Student: The target is a thioredoxin-like protein from Gymnophiona: MVVREITSEEMFHQVLMMSYGTPVIAIFKASWCGACNSIIPYFHDLSNQFNGFLFLEIDVNKVQVLFDSFGIGLYPTFILFKGGYKRSEFNGADPSRLQAEIENLNNY

The starting nanobody, numbered sequentially, is: QVQLQESGGGLVQPGGSLRLSCAASGTVTVLDAAGWYRQAPGKERELVASINSKGRPKYAESVEGRFTISRDNVKNTLYLQMNSLKPEDTAMYYCRDRIYGSWGQGTQVTVSS

Tutor: Every structure and outcome here is computed rather than measured, with each sequence change judged from a predicted interface.

Student: Assess whether making N52Y, K54L and R96K in the nanobody damages binding.

Tutor: It does; predicted binding suffers badly, and no reliable pose emerges. In the starting design, N52 hydrogen-bonds to the target's D68 backbone, K54 bonds to its F70 backbone and pairs with its E89, and R96 pairs with its E10. Leucine cannot replace lysine's polar contacts, though no substitution can be blamed alone.

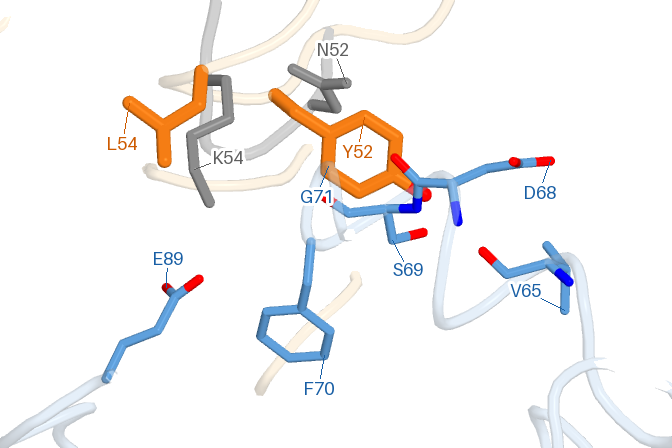
N52Y and K54L are overlaid on the earlier pose near target D68, S69, F70 and E89, with old side chains gray, new ones orange and target residues blue. Dashes in these pictures mark polar contacts in a single prediction; some don't hold up in repeat predictions, and the text doesn't count them.

Student: Classify T27S, N52R and K58Y together as affinity-enhancing, affinity-reducing or neutral.

Tutor: Strongly affinity-reducing in the prediction, with no dependable pose. The binder's T27 and K58 only graze the target, whereas its N52 rests against target S69. A long arginine may not fit there.

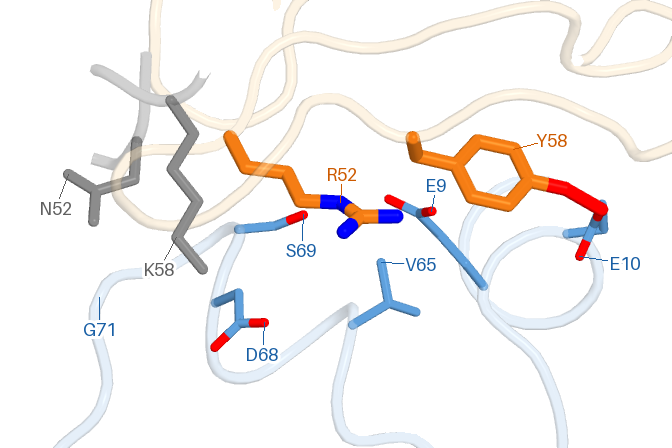
N52R and K58Y are shown with target V65, D68, S69 and G71.

Student: Should I expect T29S, R98L and G101S to leave binding intact, or change it?

Tutor: Expect a change for the worse. In CDR3, R98 forms a salt bridge with target E9 and a backbone hydrogen bond to target H13; leucine merely brushes both. The binder's S101 and I99 gain contacts with that histidine, apparently without compensating, while S29 stays peripheral.

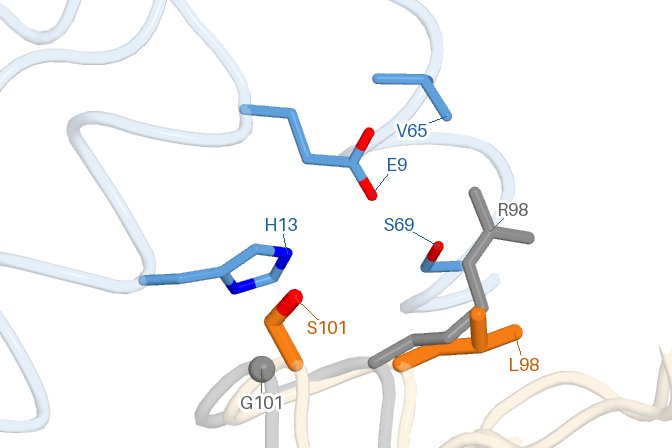
R98L and G101S are shown with target E9, H13, V65 and S69.

Student: Is it true that N52P, K58R and Y100E would leave binding unaffected?

Tutor: No, predicted binding drops sharply, leaving no trustworthy pose. Proline removes the binder's hydrogen-bonding amide at 52, and glutamate replaces a ring lying against target L16, M17 and G84. Either could be costly.

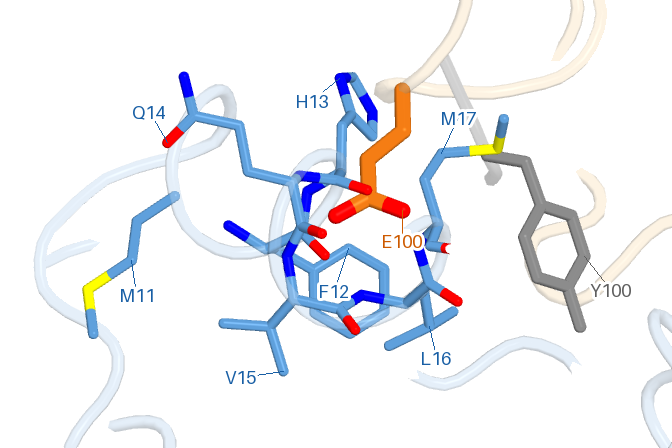
Y100E is overlaid on the earlier pose near target H13, L16 and M17.

Student: Assess whether T27V, V30N and S53A damage binding.

Tutor: They don't; predicted binding improves, and this design becomes the current lead. In CDR1, V27 now rests against target Y20, and N30 grazes target Y85. In CDR2, A53 loses serine's side-chain hydrogen bond but keeps the backbone bond to target S69 and the packing against target F70. The binder's D32 also loses its salt bridge to target K86. The new nonpolar contact may help, but the credit is shared.

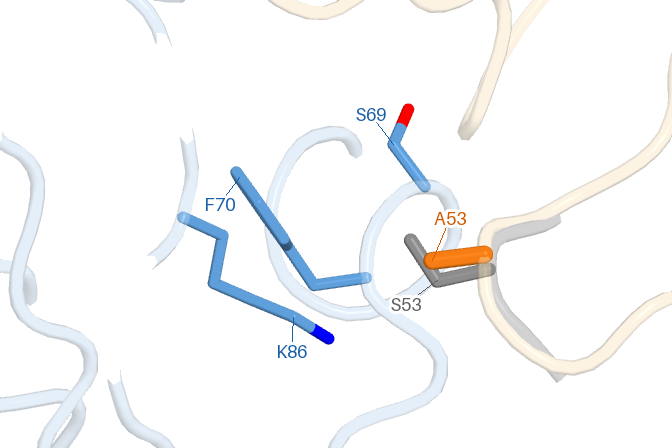
S53A is shown with target S69, F70 and K86.

Student: How would you classify K54Y: enhancing, reducing or neutral?

Tutor: Strongly affinity-reducing, by prediction, and the pose becomes uncertain. The binder's lysine runs past target G71, hydrogen-bonds to the target's F70 backbone and pairs with its E89. Tyrosine is bulkier and uncharged, so this lone substitution suggests that a flexible, positive side chain matters here.

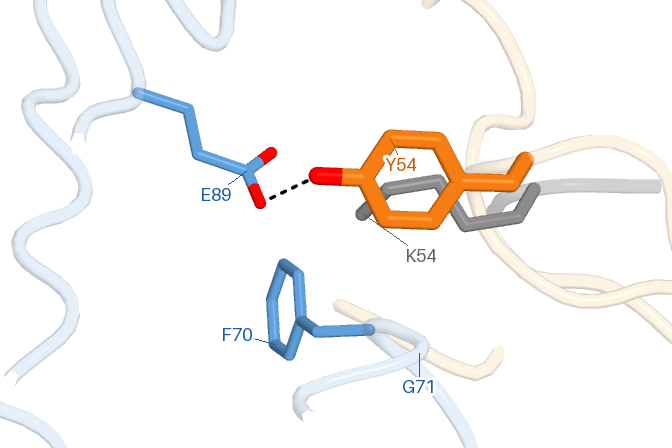
K54Y is shown with target F70, G71 and E89.

Student: Should I expect N52T, I99T and G101L to preserve binding or change it?

Tutor: Expect it to change greatly for the worse, with no convincing pose. The binder's I99 sits against target F70, and threonine offers that ring less nonpolar surface. Losing the binder's N52, or adding bulk near target H13, could also contribute.

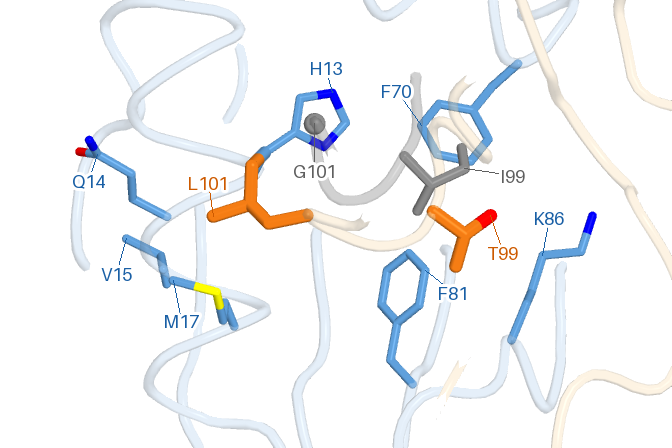
I99T and G101L are shown with target H13, M17 and F70.

Student: Would R56K leave binding unaffected?

Tutor: Yes, essentially unaffected in the prediction. Neither side chain makes lasting contact with the target, and the charge is conserved. The current lead stays.

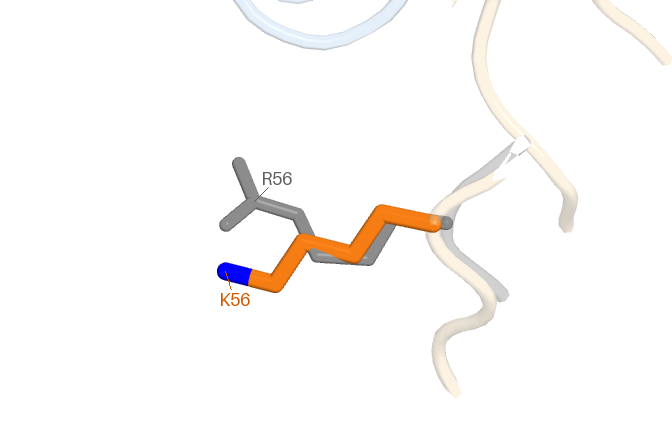
R56K is shown with no target residue close enough to draw.

Student: Assess whether I99S, Y100I and G101Y damage binding.

Tutor: They do; modelled binding suffers severely, and no pose is credible. Serine gives up the nonpolar side chain that meets target F70, isoleucine cannot make tyrosine's hydrogen bond to target G84, and a large ring replaces glycine. Their effects cannot be separated.

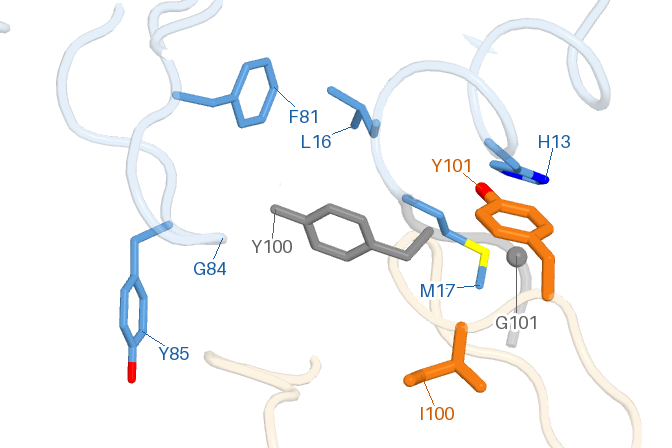
G101Y and Y100I are overlaid on the earlier pose near target H13, L16, M17 and G84.

Student: Classify the design with N52I, R98W and Y100I.

Tutor: Strongly affinity-reducing, as computed, without a reliable pose. All three new side chains are hydrophobic, and they replace binder residues that make polar contacts with target D68, H13 and G84. Extra hydrophobicity seems a poor exchange for that arrangement.

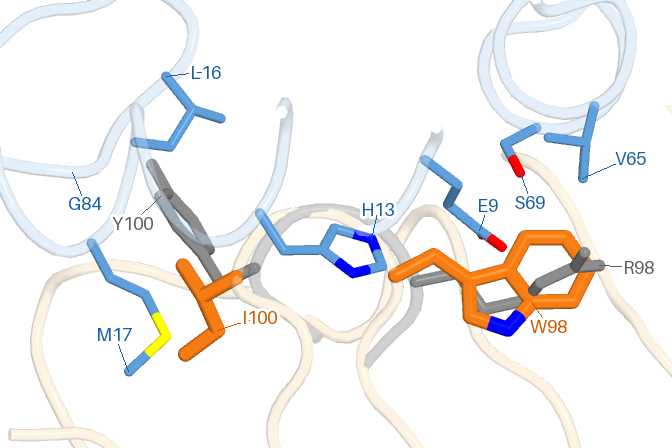
R98W and Y100I are overlaid on the earlier pose near target E9, H13, L16 and M17.

Student: Should I expect A33L to leave binding intact?

Tutor: No, expect a large change for the worse. The binder's alanine sits against target S69, and leucine reaches target F70 too. Meanwhile the binder's I99 loses its contact with that ring, and its K54 approaches the like-charged target K86. Although its Y100 gains target Y20, I infer that the extra bulk disturbs a close fit.

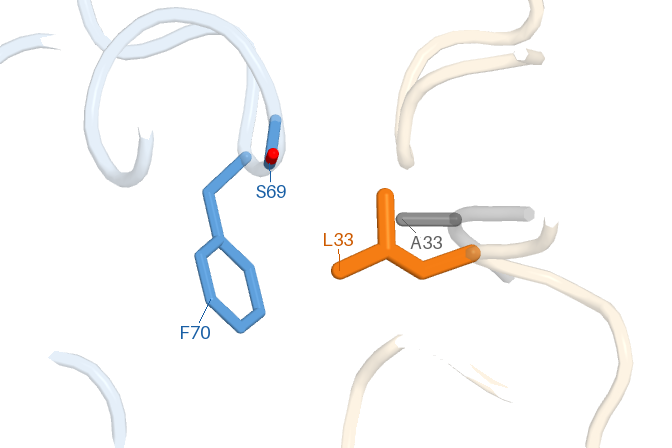
A33L is shown with target S69 and F70.

Student: Is it true that V28L, R56K and P57L would leave binding unaffected?

Tutor: No, predicted binding rises, and all three carry into the current lead. The binder's V28 touches target G84; the longer leucine also reaches target Y85 and forms a backbone hydrogen bond with it. The binder's R96 loses a hydrogen bond to target H13. Binder positions 56 and 57 make no lasting contact, so L28 is the likeliest contributor, though it is not tested alone.

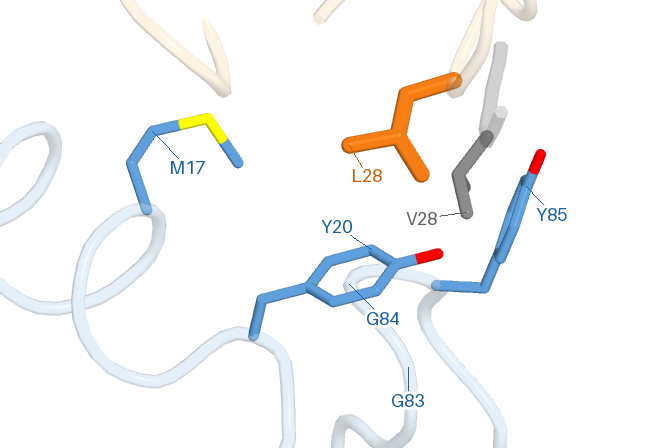
V28L is shown with target M17, Y20, G84 and Y85.

Student: Assess whether Y100L damages binding.

Tutor: It does; predicted binding suffers. Leucine still lies against target L16 and M17 but loses both the packing and the hydrogen bond at target G84. The binder's V27 gains contact with target Y85, apparently too little to compensate.

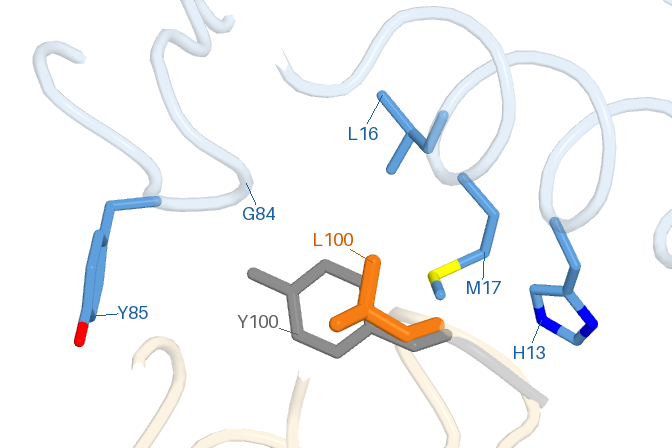
Y100L is shown with target L16, M17, G84 and Y85.

Student: Are K58I, R98N and Y100F together enhancing, reducing or neutral?

Tutor: Affinity-reducing, the prediction says. In the current lead, K58 forms a salt bridge with target D68, which isoleucine loses. Phenylalanine keeps tyrosine's packing but lacks the hydroxyl that bonds to target G84. The binder's N98 retains the backbone bond to target H13, and its I99 adds one. The lost polar contacts may jointly explain the decline.

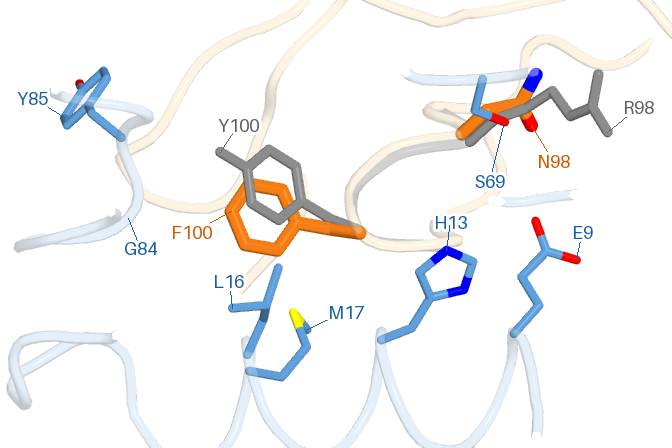
Y100F and R98N are shown with target H13, L16, M17 and G84.

Student: Should I expect R96P, R98N and Y100V to keep binding intact, or change it?

Tutor: Expect a steep change for the worse, with the pose unresolved. Proline removes the salt bridge that the binder's R96 now makes with target E9, and may distort CDR3. Valine also offers less reach toward target M17.

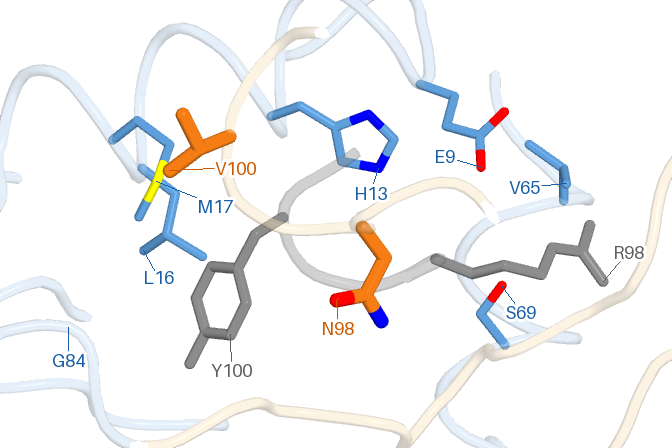
Y100V and R98N are overlaid on the earlier pose near target E9, H13, L16 and M17.

Student: Is it true that L28S, N52D and K54S would leave binding unaffected?

Tutor: No, computed binding falls heavily, and no dependable pose remains. The serines remove leucine's packing against target G84 and Y85 and lysine's pairing with target E89. Aspartate would also bring a negative charge near target D68. Any of these could matter.

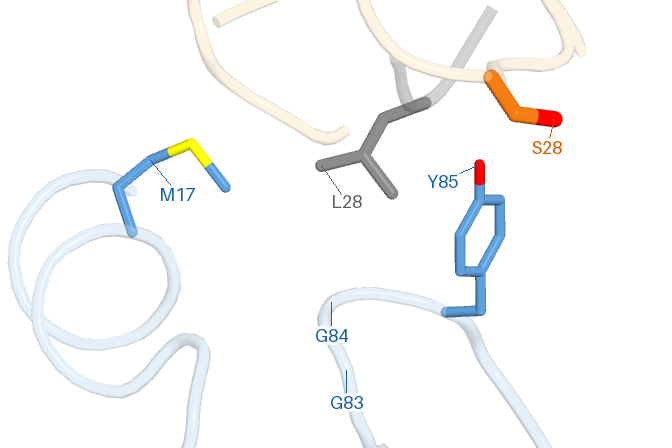
L28S is overlaid on the earlier pose near target M17, G84 and Y85.

Student: Assess whether Y100K damages binding.

Tutor: It doesn't; predicted binding improves, making this the current lead. Of tyrosine's partners, target L16, M17 and G84, lysine keeps only M17. The binder's Q1 also loses contact with that methionine, and its L28 loses the backbone bond to target Y85. The contacts don't explain the gain, and they show that losing target G84 cannot fully explain the Y100L result.

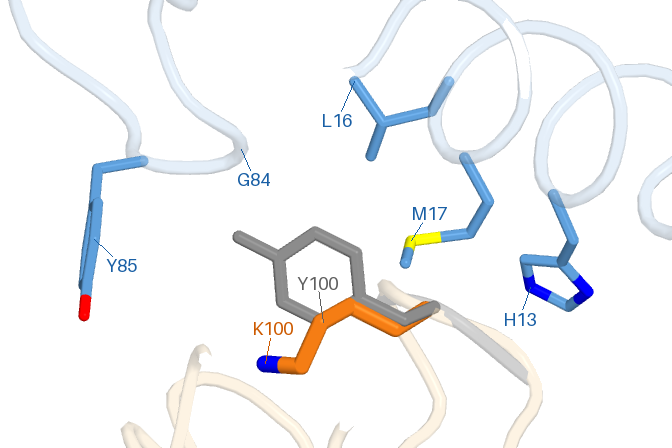
Y100K is shown with target H13, L16, M17 and G84.

Student: Classify R96K on its own.

Tutor: Neutral, by prediction. Lysine keeps arginine's salt bridge with target E9, suggesting that either positive side chain serves. The current lead keeps R96.

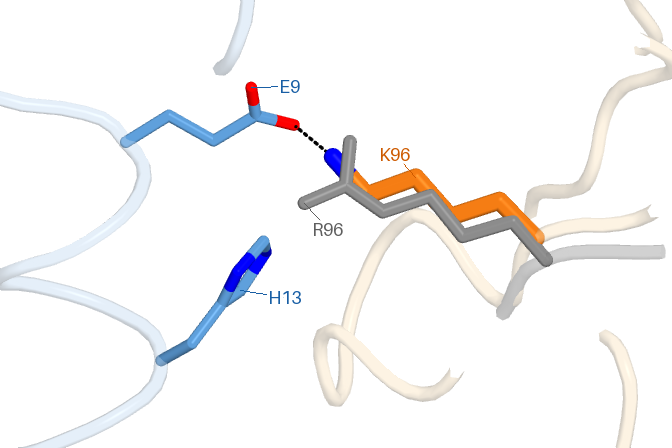
R96K is shown with target E9 and H13.

Student: Should I expect A53G to leave binding intact, or change it?

Tutor: Expect a change for the worse. Glycine keeps the backbone bond to target S69 but has no methyl group to set against target F70, and may loosen the loop. A new backbone bond from the binder's I99 to target H13 does not appear to offset that.

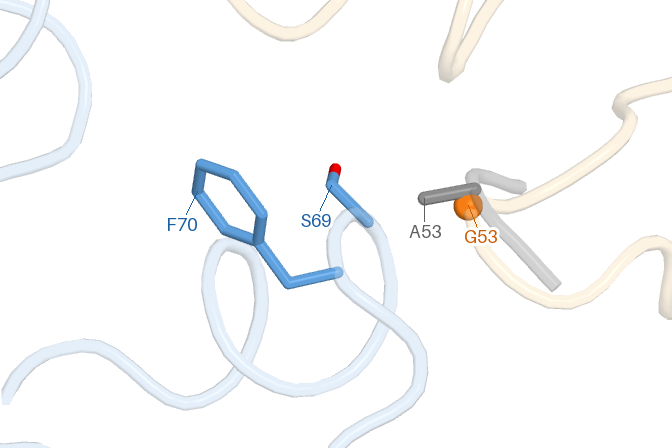
A53G is shown with target S69 and F70.

Student: Which design is best overall?

Tutor: The one carrying T27V, V28L, V30N, S53A, R56K, P57L and Y100K. It is predicted to bind far better than the start, with a confidently modelled interface: QVQLQESGGGLVQPGGSLRLSCAASGVLTNLDAAGWYRQAPGKERELVASINAKGKLKYAESVEGRFTISRDNVKNTLYLQMNSLKPEDTAMYYCRDRIKGSWGQGTQVTVSS

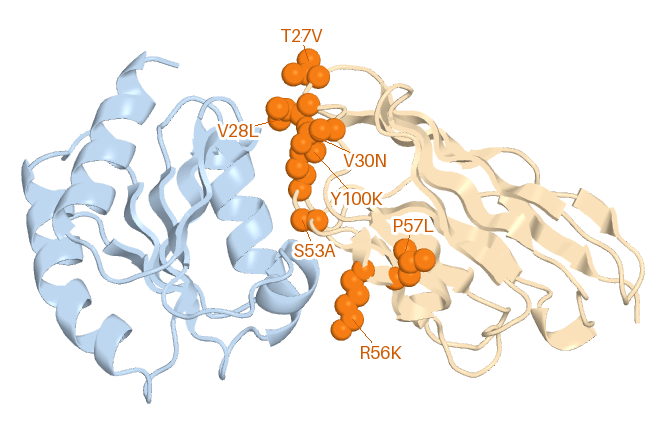
The final complex shows the target in pale blue, the binder in pale orange and side chains that differ from the start as orange spheres.

Student: What does this target want from a binder?

Tutor: The predictions favor a close fit along target residues 68 to 71. That means small alanines at binder positions 33 and 53, nonpolar I99 against target F70, and binder K54 reaching target E89. The binder's N52 bonds to the target's D68 backbone; every design replacing it fares far worse, though always with other substitutions.

Elsewhere they favor arginine or lysine at binder position 96 for target E9, and keeping binder R98, whose backbone bonds to target H13. The binder's L28 nestles among target M17, Y20, G84 and Y85, with its N30 also against that last ring. At binder position 100, beside target M17, lysine is preferred to tyrosine, and tyrosine to leucine.

In the binder, the predictions argue against leucine's bulk at 33, glycine at 53, tyrosine at 54, and trading several polar contacts for hydrophobic side chains at once.